The site on this Myb-like DNA-binding domain containing protein from Histomonas meleagridis poses a problem of mixed chemistry. Aliphatic and aromatic side chains lie among polar and charged ones on a mostly helical surface, and a binder has to shield the former from water without leaving the latter buried and unpaired.

Target sequence: MTAANHAHLVNFCLEIILGGNKYPDQIINYISSCLTTIIQQQENTEAAINYINLLPMGSLALSRLNEILSCRNQPPLPVEGDIFKCNSQGRQVTRHWKYAEDNRLLCGIYLYGTQWSLIATFVRNGRDCSQCQQRWQRVLYPGIRNRVWTLNDDIKLAKLHSTYGNKWAQIAREIGNASDAQCRYRYNSLLTSLFRF

Starting minibinder, 87 residues: MSPREEFFLKIELKLIVEIGVPMLESMDDPEEIRRAAKKLIRKFAEQDFSEEDRRYLFRRLRRAFRRLGLPTEELEELDEEVEEELR

Predicted starting complex, target first:
């Protein structure tokens, strides 16, 4: 029986609850302990659920957690007909990750850690190891929004984008301690804040 | 003006000029650029910045418009529009 890696799922739910809001560290630690208790079905699960439900985003996080964990008892997704679609030029069209696929991916991370071959089999629906890994690393990973952006980081980001355009990998290398997805996310957040796009 | 207010205004000026103007320079559509410039001018006018800071902002905006091939005279028009809207 493979030991479950609950840390990633705890952090995923924690990011939903925090929602970019600042909480005292003591409260964050207590929320994380409650989520761990719930996920591992420890003693006091009901009290932990009640506490999380008092938080502004708590019911949303618990609803998502339940959907993710329910995938353990469900068969893999069927292959969709559109995974073999081609455009008018004969090239295969990249299809969007569905909500159900994301839930199975997150459940697979909980069950198998980062064993991508097992995760791909668990998700199924024509998703391979590389697709699962990229979706996790670039979209679902809970640390993607947690990088602290200083004013100097934002100045550098804006200047680098004016020079390189959407070359996010190059920008990330020059910023340091940031992924291409984090740079893109931050830049779009700055656009919204300054110009309301 | 209190030291706290001066610190806030220095941060806000950097946000407008050091972040906002380069982001404006990355835009392709002249109408989008004009709207962005107007928003930066408005953010500036909503705060109690000095005349020295105003000269700095408009120097940087004119440089950006020249780089983008846009008439710098439009900045005076946008400034007048903002002034009317804030009355």
């Amino acid at each position: 029986m493979t030991a479950a890696n609950h840390a990633h799922l705890v952090n995923f739910c924690l990011e939903i609850i925090l929602g970019g809001n600042k909480y005292p560290d003591q409260i964050i630690n207590y929320i994380s302990s409650c989520l761990t208790t719930i996920i591992q079905q420890q003693e006091n699960t009901e009290a932990a659920i009640n506490y999380i439900n008092l938080l502004p985003m708590g019911s949303l996080a618990l609803s998502r957690l339940n959907e993710i964990l329910s995938c353990r008892n469900q068969p893999p997704l069927p292959v969709e007909g559109d995974i073999f679609k081609c455009n008018s030029q004969g090239r295969q069209v990249t299809r969007h990750w569905k909500y159900a696929e994301d839930n199975r991916l997150l459940c697979g991370i909980y069950l198998y850690g980062t064993q991508w071959s097992l995760i791909a089999t668990f998700v199924r629906n024509g998703r391979d190891c590389s697709q699962c890994q990229q979706r996790w690393q670039r979209v679902l990973y809970p640390g993607i929004r947690n990088r602290v952006w200083t004013l100097n980081d934002d100045i550098k980001l804006a200047k680098l984008h004016s020079t390189y355009g959407n070359k996010w990998a190059q920008i990330a290398r020059e910023i340091g301690n940031a992924s291409d997805a984090q740079c893109r996310y931050r830049y779009n957040s700055l656009l919204t804040s300054l110009f309301r796009f | 003006m209190s030291p706290r207010e001066e610190f806030f205004l220095k941060i806000e000026l950097k946000l407008i000029v050091e972040i906002g103007v380069p982001m404006l320079e990355s835009m392709d559509d002249p109408e989008e650029i004009r709207r962005a410039a107007k928003k930066l001018i408005r953010k500036f006018a909503e705060q109690d910045f000095s005349e020295e800071d105003r000269r700095y902002l408009f120097r940087r905006l004119r440089r950006a418009f020249r780089r983008l091939g846009l008439p710098t005279e439009e900045l005076e028009e946008l400034d007048e529009e903002v002034e009317e809207e804030l009355r």

All structures and binding outcomes here are computed predictions, and none comes from an assay. Each variant mutates the binder and is compared with its parent, the best design up to that point.

## Ile11 to Val, Ile19 to Lys

On binder helix 1, Ile11 rests against target Leu151, and Ile19 against target Asp154 and Ile155. Modelled in complex with the target, the variant is seemingly a far weaker binder. It has no reliable docked position. Burying lysine's charge may cost more than pairing with Asp154 could repay, though neither mutation is tested alone.

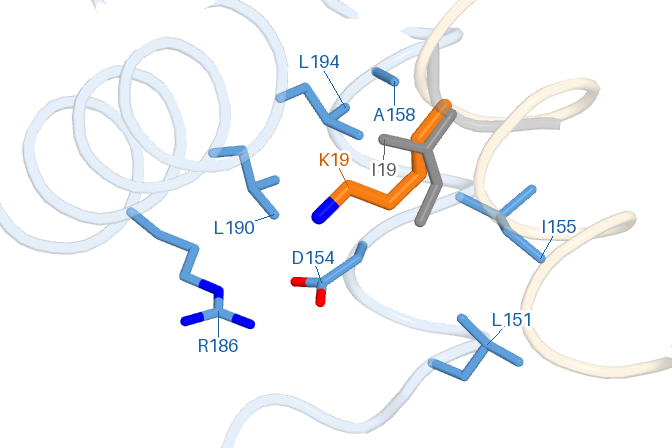
Ile19 to Lys, overlaid on the parent's pose, with the old side chain gray, the new one orange and target residues, including Asp154 and Ile155, blue. Dashes in these pictures mark polar contacts in a single prediction; the discussion ignores those that don't recur across predictions.

## Lys14 to Glu, Ala36 to Met

Lys14 on helix 1 touches target Leu151, while Ala36 on helix 2 touches target Phe195. Together, the mutations compromise predicted affinity. Both contacts persist, and binder Ile19 even gains target Ala158 and Leu194, so the contacts do not explain the loss.

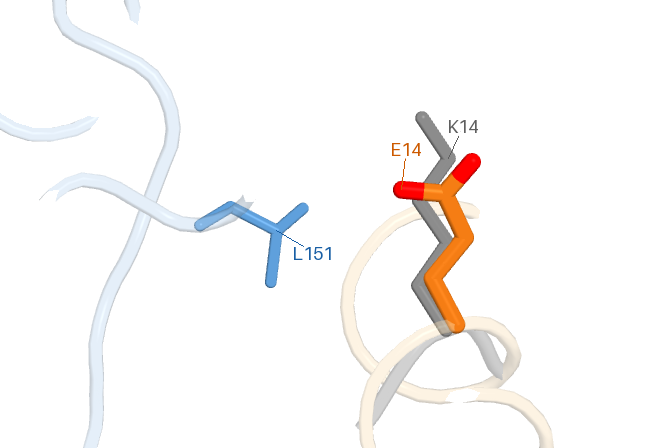
Lys14 to Glu beside target Leu151, with the parent overlaid on the variant's pose.

## Met23 to Ile, Lys43 to Ile

Met23 on helix 1 nestles among target Tyr187, Leu190, Leu191 and Phe195, and Lys43 on helix 2 lies against target Leu194. The prediction is a large regression from the parent. No dependable complex emerges. Branched isoleucine may fit poorly where flexible methionine sits, or the lysine may be missed.

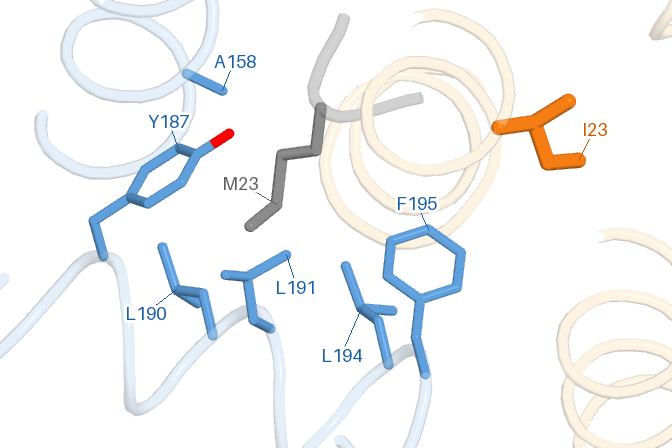
Met23 to Ile, overlaid on the parent's pose among target Tyr187, Leu190, Leu191 and Phe195.

## Leu15 to His, Glu18 to Ser

On helix 1, Leu15 meets target Leu194 and Glu18 meets target Ile155. Computed affinity stays about level, and the parent is kept. His15 contacts target Leu151 instead, while Ser18 stays on Ile155, suggesting some tolerance for polar replacements here.

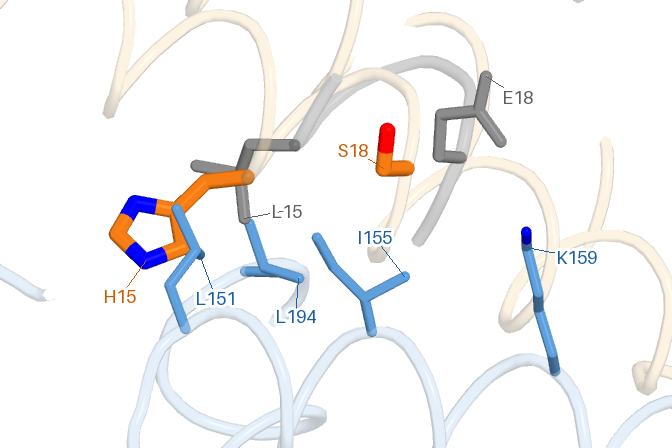
Leu15 to His and Glu18 to Ser, with target Leu151, Ile155 and Leu194.

## Met23 to Leu, Lys43 to Ile

Met23 again starts in the cluster around target Leu191 and Phe195, and Lys43 on target Leu194. The variant shows much poorer predicted binding. It cannot be placed with confidence. Leucine may lack methionine's reach, but this and the Ile23 variant share Ile43, which could explain both results.

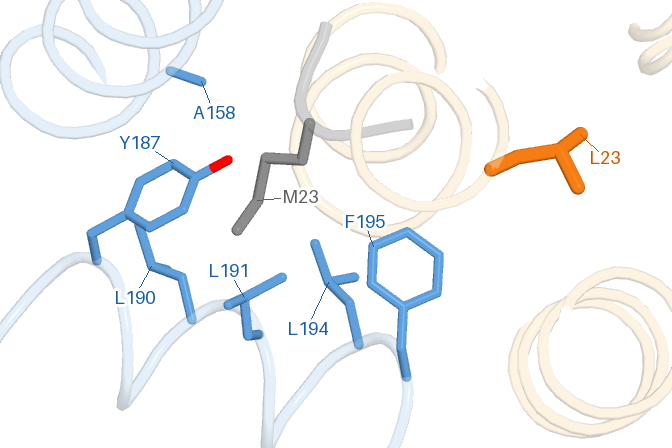
Met23 to Leu, overlaid on the parent's pose near target Tyr187, Leu191 and Phe195.

## Lys14 to Glu, Ala36 to Tyr

The parent's Lys14 lies on target Leu151 and its Ala36 on target Phe195. The takeaway is that modelled binding deteriorates sharply. The binding geometry becomes uncertain. With Glu14 present in both cases, tyrosine fares worse than methionine at position 36, probably because a rigid ring is harder to accommodate.

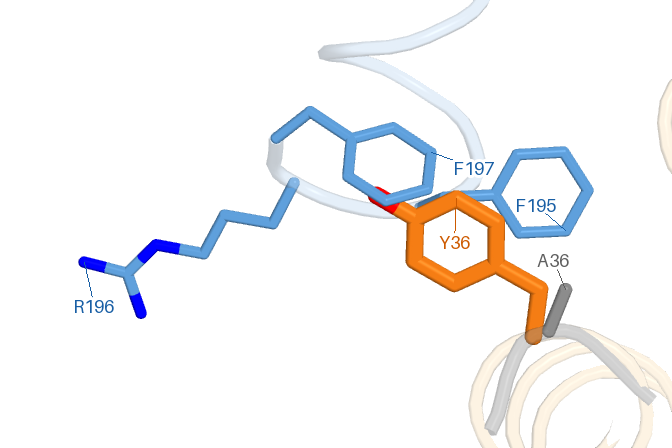
Ala36 to Tyr, overlaid on the parent's pose beside target Phe195, Arg196 and Phe197.

## Ile19 to Val, Lys39 to Ala

Ile19 contacts target Asp154 and Ile155, while Lys39 on helix 2 leans on target Phe195 and hydrogen-bonds to its backbone. As modelled, the variant appears to be a stronger binder, and it becomes the parent. Val19 keeps the same partners, Ala39 touches Phe195 without the hydrogen bond, and binder Leu15 gains target Leu151. Smaller side chains may let the helices settle more snugly, though the credit belongs to the pair.

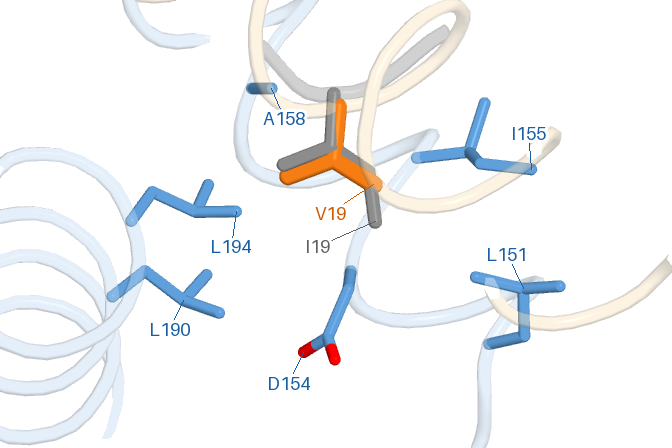
Ile19 to Val, with target Leu151, Asp154 and Ile155.

## Met23 to Tyr, Ala39 to Ile

Met23 spans target Tyr187, Leu190, Leu191 and Phe195, the last of which Ala39 also touches. Introduced into the binder, these mutations reduce expected affinity. Tyr23 retains only Leu191 and Phe195, and Ile39 stays on Phe195. The binder shifts: its Leu15 leaves target Leu194, and its Val19 trades target Asp154 and Ile155 for Ala158. The added bulk plausibly pushes helix 1 out of place.

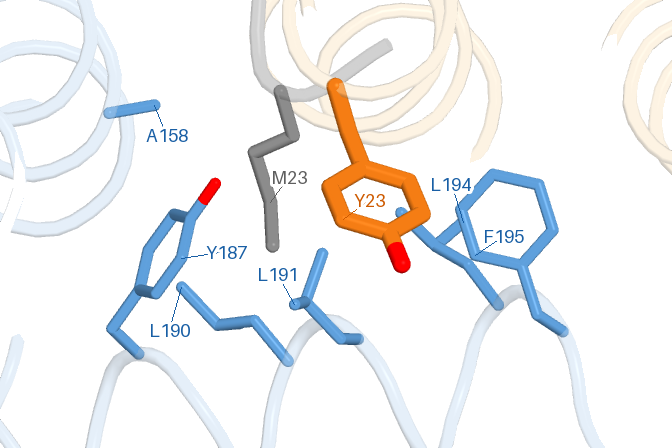
Met23 to Tyr, with target Tyr187, Leu190, Leu191 and Phe195.

## Ser26 to Met, Ala36 to Arg

Ser26, at the end of helix 1, only grazes target His161, Ser162 and Tyr187, and Ala36 sits on target Phe195. The computed result is a steep regression from the parent. No trustworthy arrangement is found. Either long side chain could crowd the interface, and arginine also brings charge to a nonpolar contact.

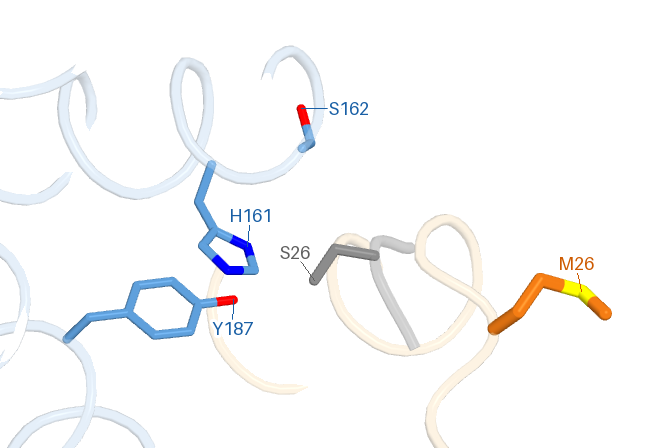
Ser26 to Met, overlaid on the parent's pose near target His161, Ser162 and Tyr187.

## Ile11 to Val, Val19 to Ile

Ile11 contacts target Leu151, and Val19 contacts target Asp154 and Ile155. For this variant, predicted affinity falls relative to the parent. Ile19 holds the same partners, while Val11 merely brushes target Ser33 and Leu151. Looser packing at position 11 or the restored bulk at 19 could be responsible.

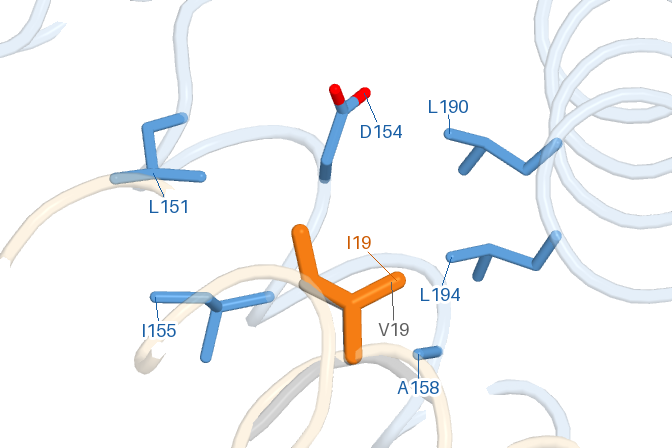
Val19 to Ile near target Asp154 and Ile155, with the parent overlaid on the variant's pose.

## Val19 to Trp, Ala39 to Tyr

Val19 fits against target Asp154 and Ile155, and Ala39 against target Phe195. The variant shows far poorer computed binding. It adopts no convincing position on the target. Large rings probably exceed the room available at one or both positions.

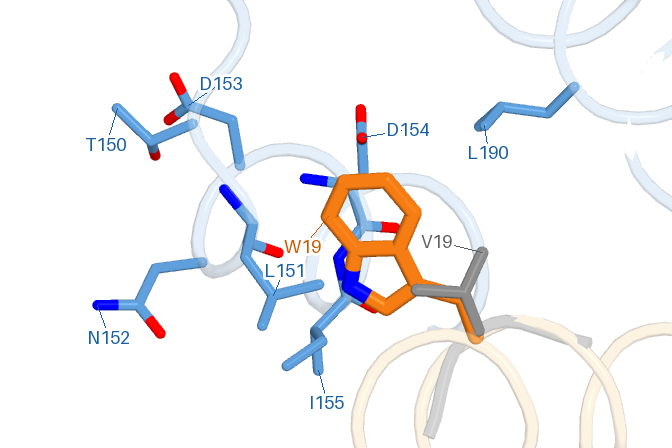
Val19 to Trp, overlaid on the parent's pose near target Leu151, Asp154 and Ile155.

## Met23 to Tyr, Leu40 to Ala

Met23 fills the target's hydrophobic cluster, and Leu40 on helix 2 joins it against target Phe195. The upshot is that predicted binding deteriorates greatly. The complex is too uncertain to read contacts from. Trimming Leu40 may remove support for Phe195 and compound an awkward tyrosine fit.

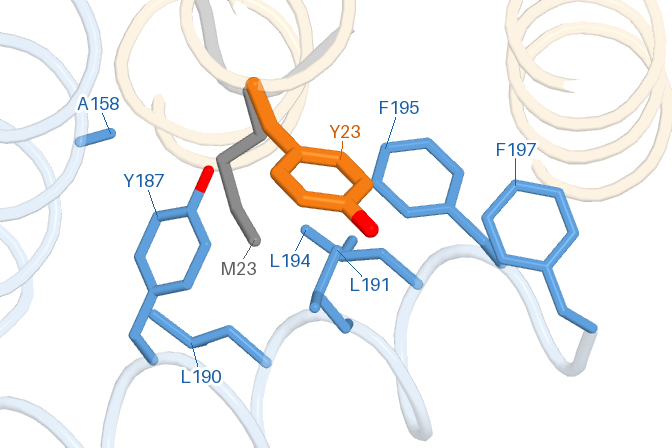
Met23 to Tyr, overlaid on the parent's pose near target Tyr187, Leu191 and Phe195.

## Glu18 to Tyr, Ala36 to Val

Glu18 lies along target Ile155, and Ala36 abuts target Phe195. In the modelled complex, the variant seems a much weaker binder. Both contacts survive and Val36 adds target Phe197, so the contacts offer no clear cause. Every enlargement of Ala36 has accompanied a loss, hinting at limited room, though always alongside another mutation.

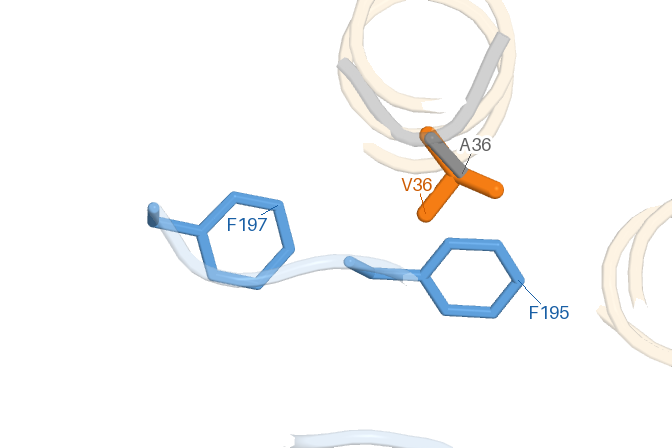
Ala36 to Val, with target Phe195 and Phe197.

## Lys14 to Arg, Ser26 to Ala

Lys14 rests on target Leu151, and Ser26 skims target His161, Ser162 and Tyr187. These mutations give improved predicted affinity, and both are carried forward. Arg14 keeps Leu151, while Ala26 lightly touches His161 and Tyr187. The contacts change too little to explain the gain, but alanine's preference for helices may contribute.

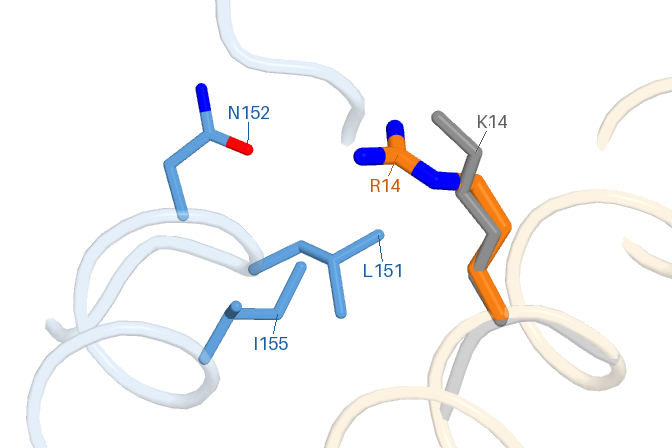
Lys14 to Arg near target Leu151, Asn152 and Ile155, with the earlier binder overlaid on the variant's pose.

## Pro22 to Ala, Lys43 to Tyr

Pro22 on helix 1 just reaches target Ala158. In this parent, Lys43 lies on target Leu194 and hydrogen-bonds to the backbone of target Ser193. The prediction is a major step back. Ala22 still grazes Ala158, binder Ala26 gains target Ser162, and Tyr43 keeps Leu194 but loses the hydrogen bond. That loss may matter, as may reshaping the helix by removing proline.

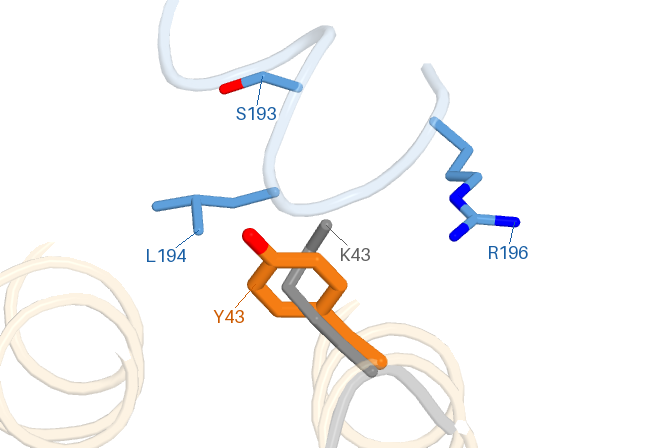
Lys43 to Tyr, with target Ser193, Leu194 and Arg196.

## Phe7 to Met, Ile11 to Val

Phe7 on helix 1 has no consistent target contact, and Ile11 touches target Leu151. Expected affinity stays roughly level, so the parent stands. Met7 likewise finds no steady partner, and Val11 only grazes Leu151, suggesting that close packing at position 11 is dispensable in this background.

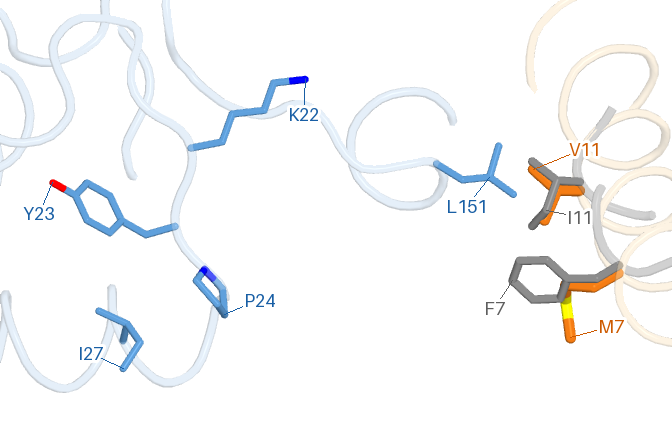
Phe7 to Met and Ile11 to Val, with target Tyr23, Pro24, Ile27 and Leu151.

## Glu18 to Ala, Gly20 to Met

Glu18 contacts target Ile155, and Gly20, also on helix 1, sits at the fringe of target Leu194 and Phe195. The variant shows much poorer modelled binding. Ala18 keeps Ile155, and Met20 reaches target Ser193, Leu194 and Phe197, but the binder moves. Its Leu15 loses Leu194, and its Met23 and Ala39 lose Phe195, which now meets binder Arg35. Methionine probably acts as a wedge where glycine allows close approach.

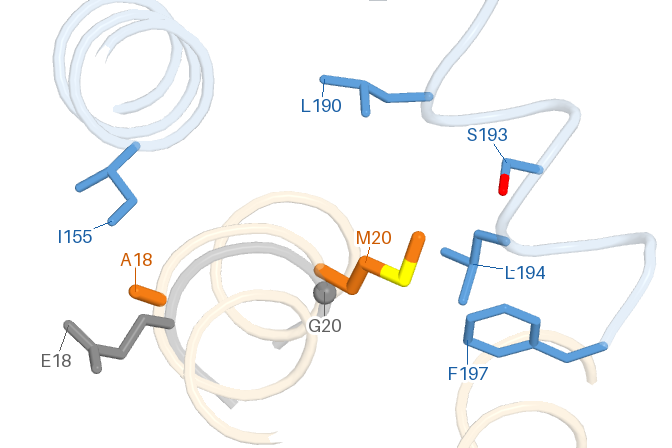
Glu18 to Ala and Gly20 to Met near target Ile155, Leu194 and Phe197, with the parent overlaid on the variant's pose.

## What the target wants

The best design, predicted to bind better than the start and with a confidently modelled interface, combines Lys14 to Arg, Ile19 to Val, Ser26 to Ala and Lys39 to Ala.

Final sequence: MSPREEFFLKIELRLIVEVGVPMLEAMDDPEEIRRAAKALIRKFAEQDFSEEDRRYLFRRLRRAFRRLGLPTEELEELDEEVEEELR

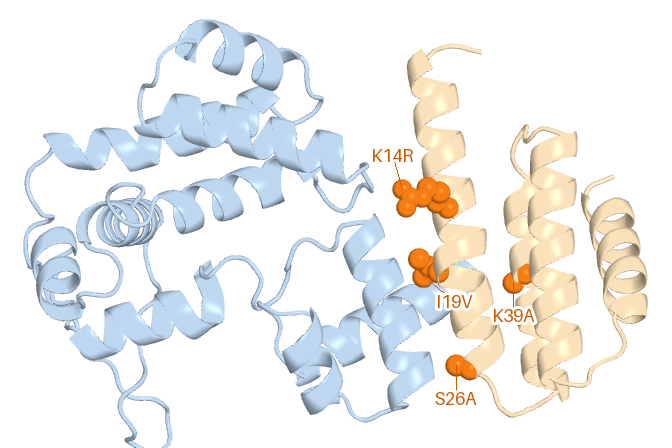
The final complex, with the target pale blue, the binder pale orange and side chains that differ from the start as orange spheres.

The predictions favor a close hydrophobic fit around target Leu194 and Phe195. Flexible binder Met23 spans target Tyr187, Leu190, Leu191 and Phe195, while binder Met27, Ala36, Ala39 and Leu40 gather around Phe195. Binder Leu15, Leu40 and Lys43 cover Leu194, with the lysine also hydrogen-bonding to the target's Ser193 backbone. At the other end, binder Ile11, Arg14 and Leu15 cover target Leu151, and Glu18 and compact Val19 meet target Ile155.

Because the mutations come in pairs, individual preferences remain inferences. In the binder, the predictions favor methionine at 23, a small aliphatic residue at 19, minimal side chains at 20, 26, 36 and 39, and positive residues at 14 and 43, with some latitude at 7, 11, 15 and 18. They disfavor charge or bulk at 19, glutamate at 14, branched or aromatic replacements at 23 and 43, and enlarging small residues simply to add contacts.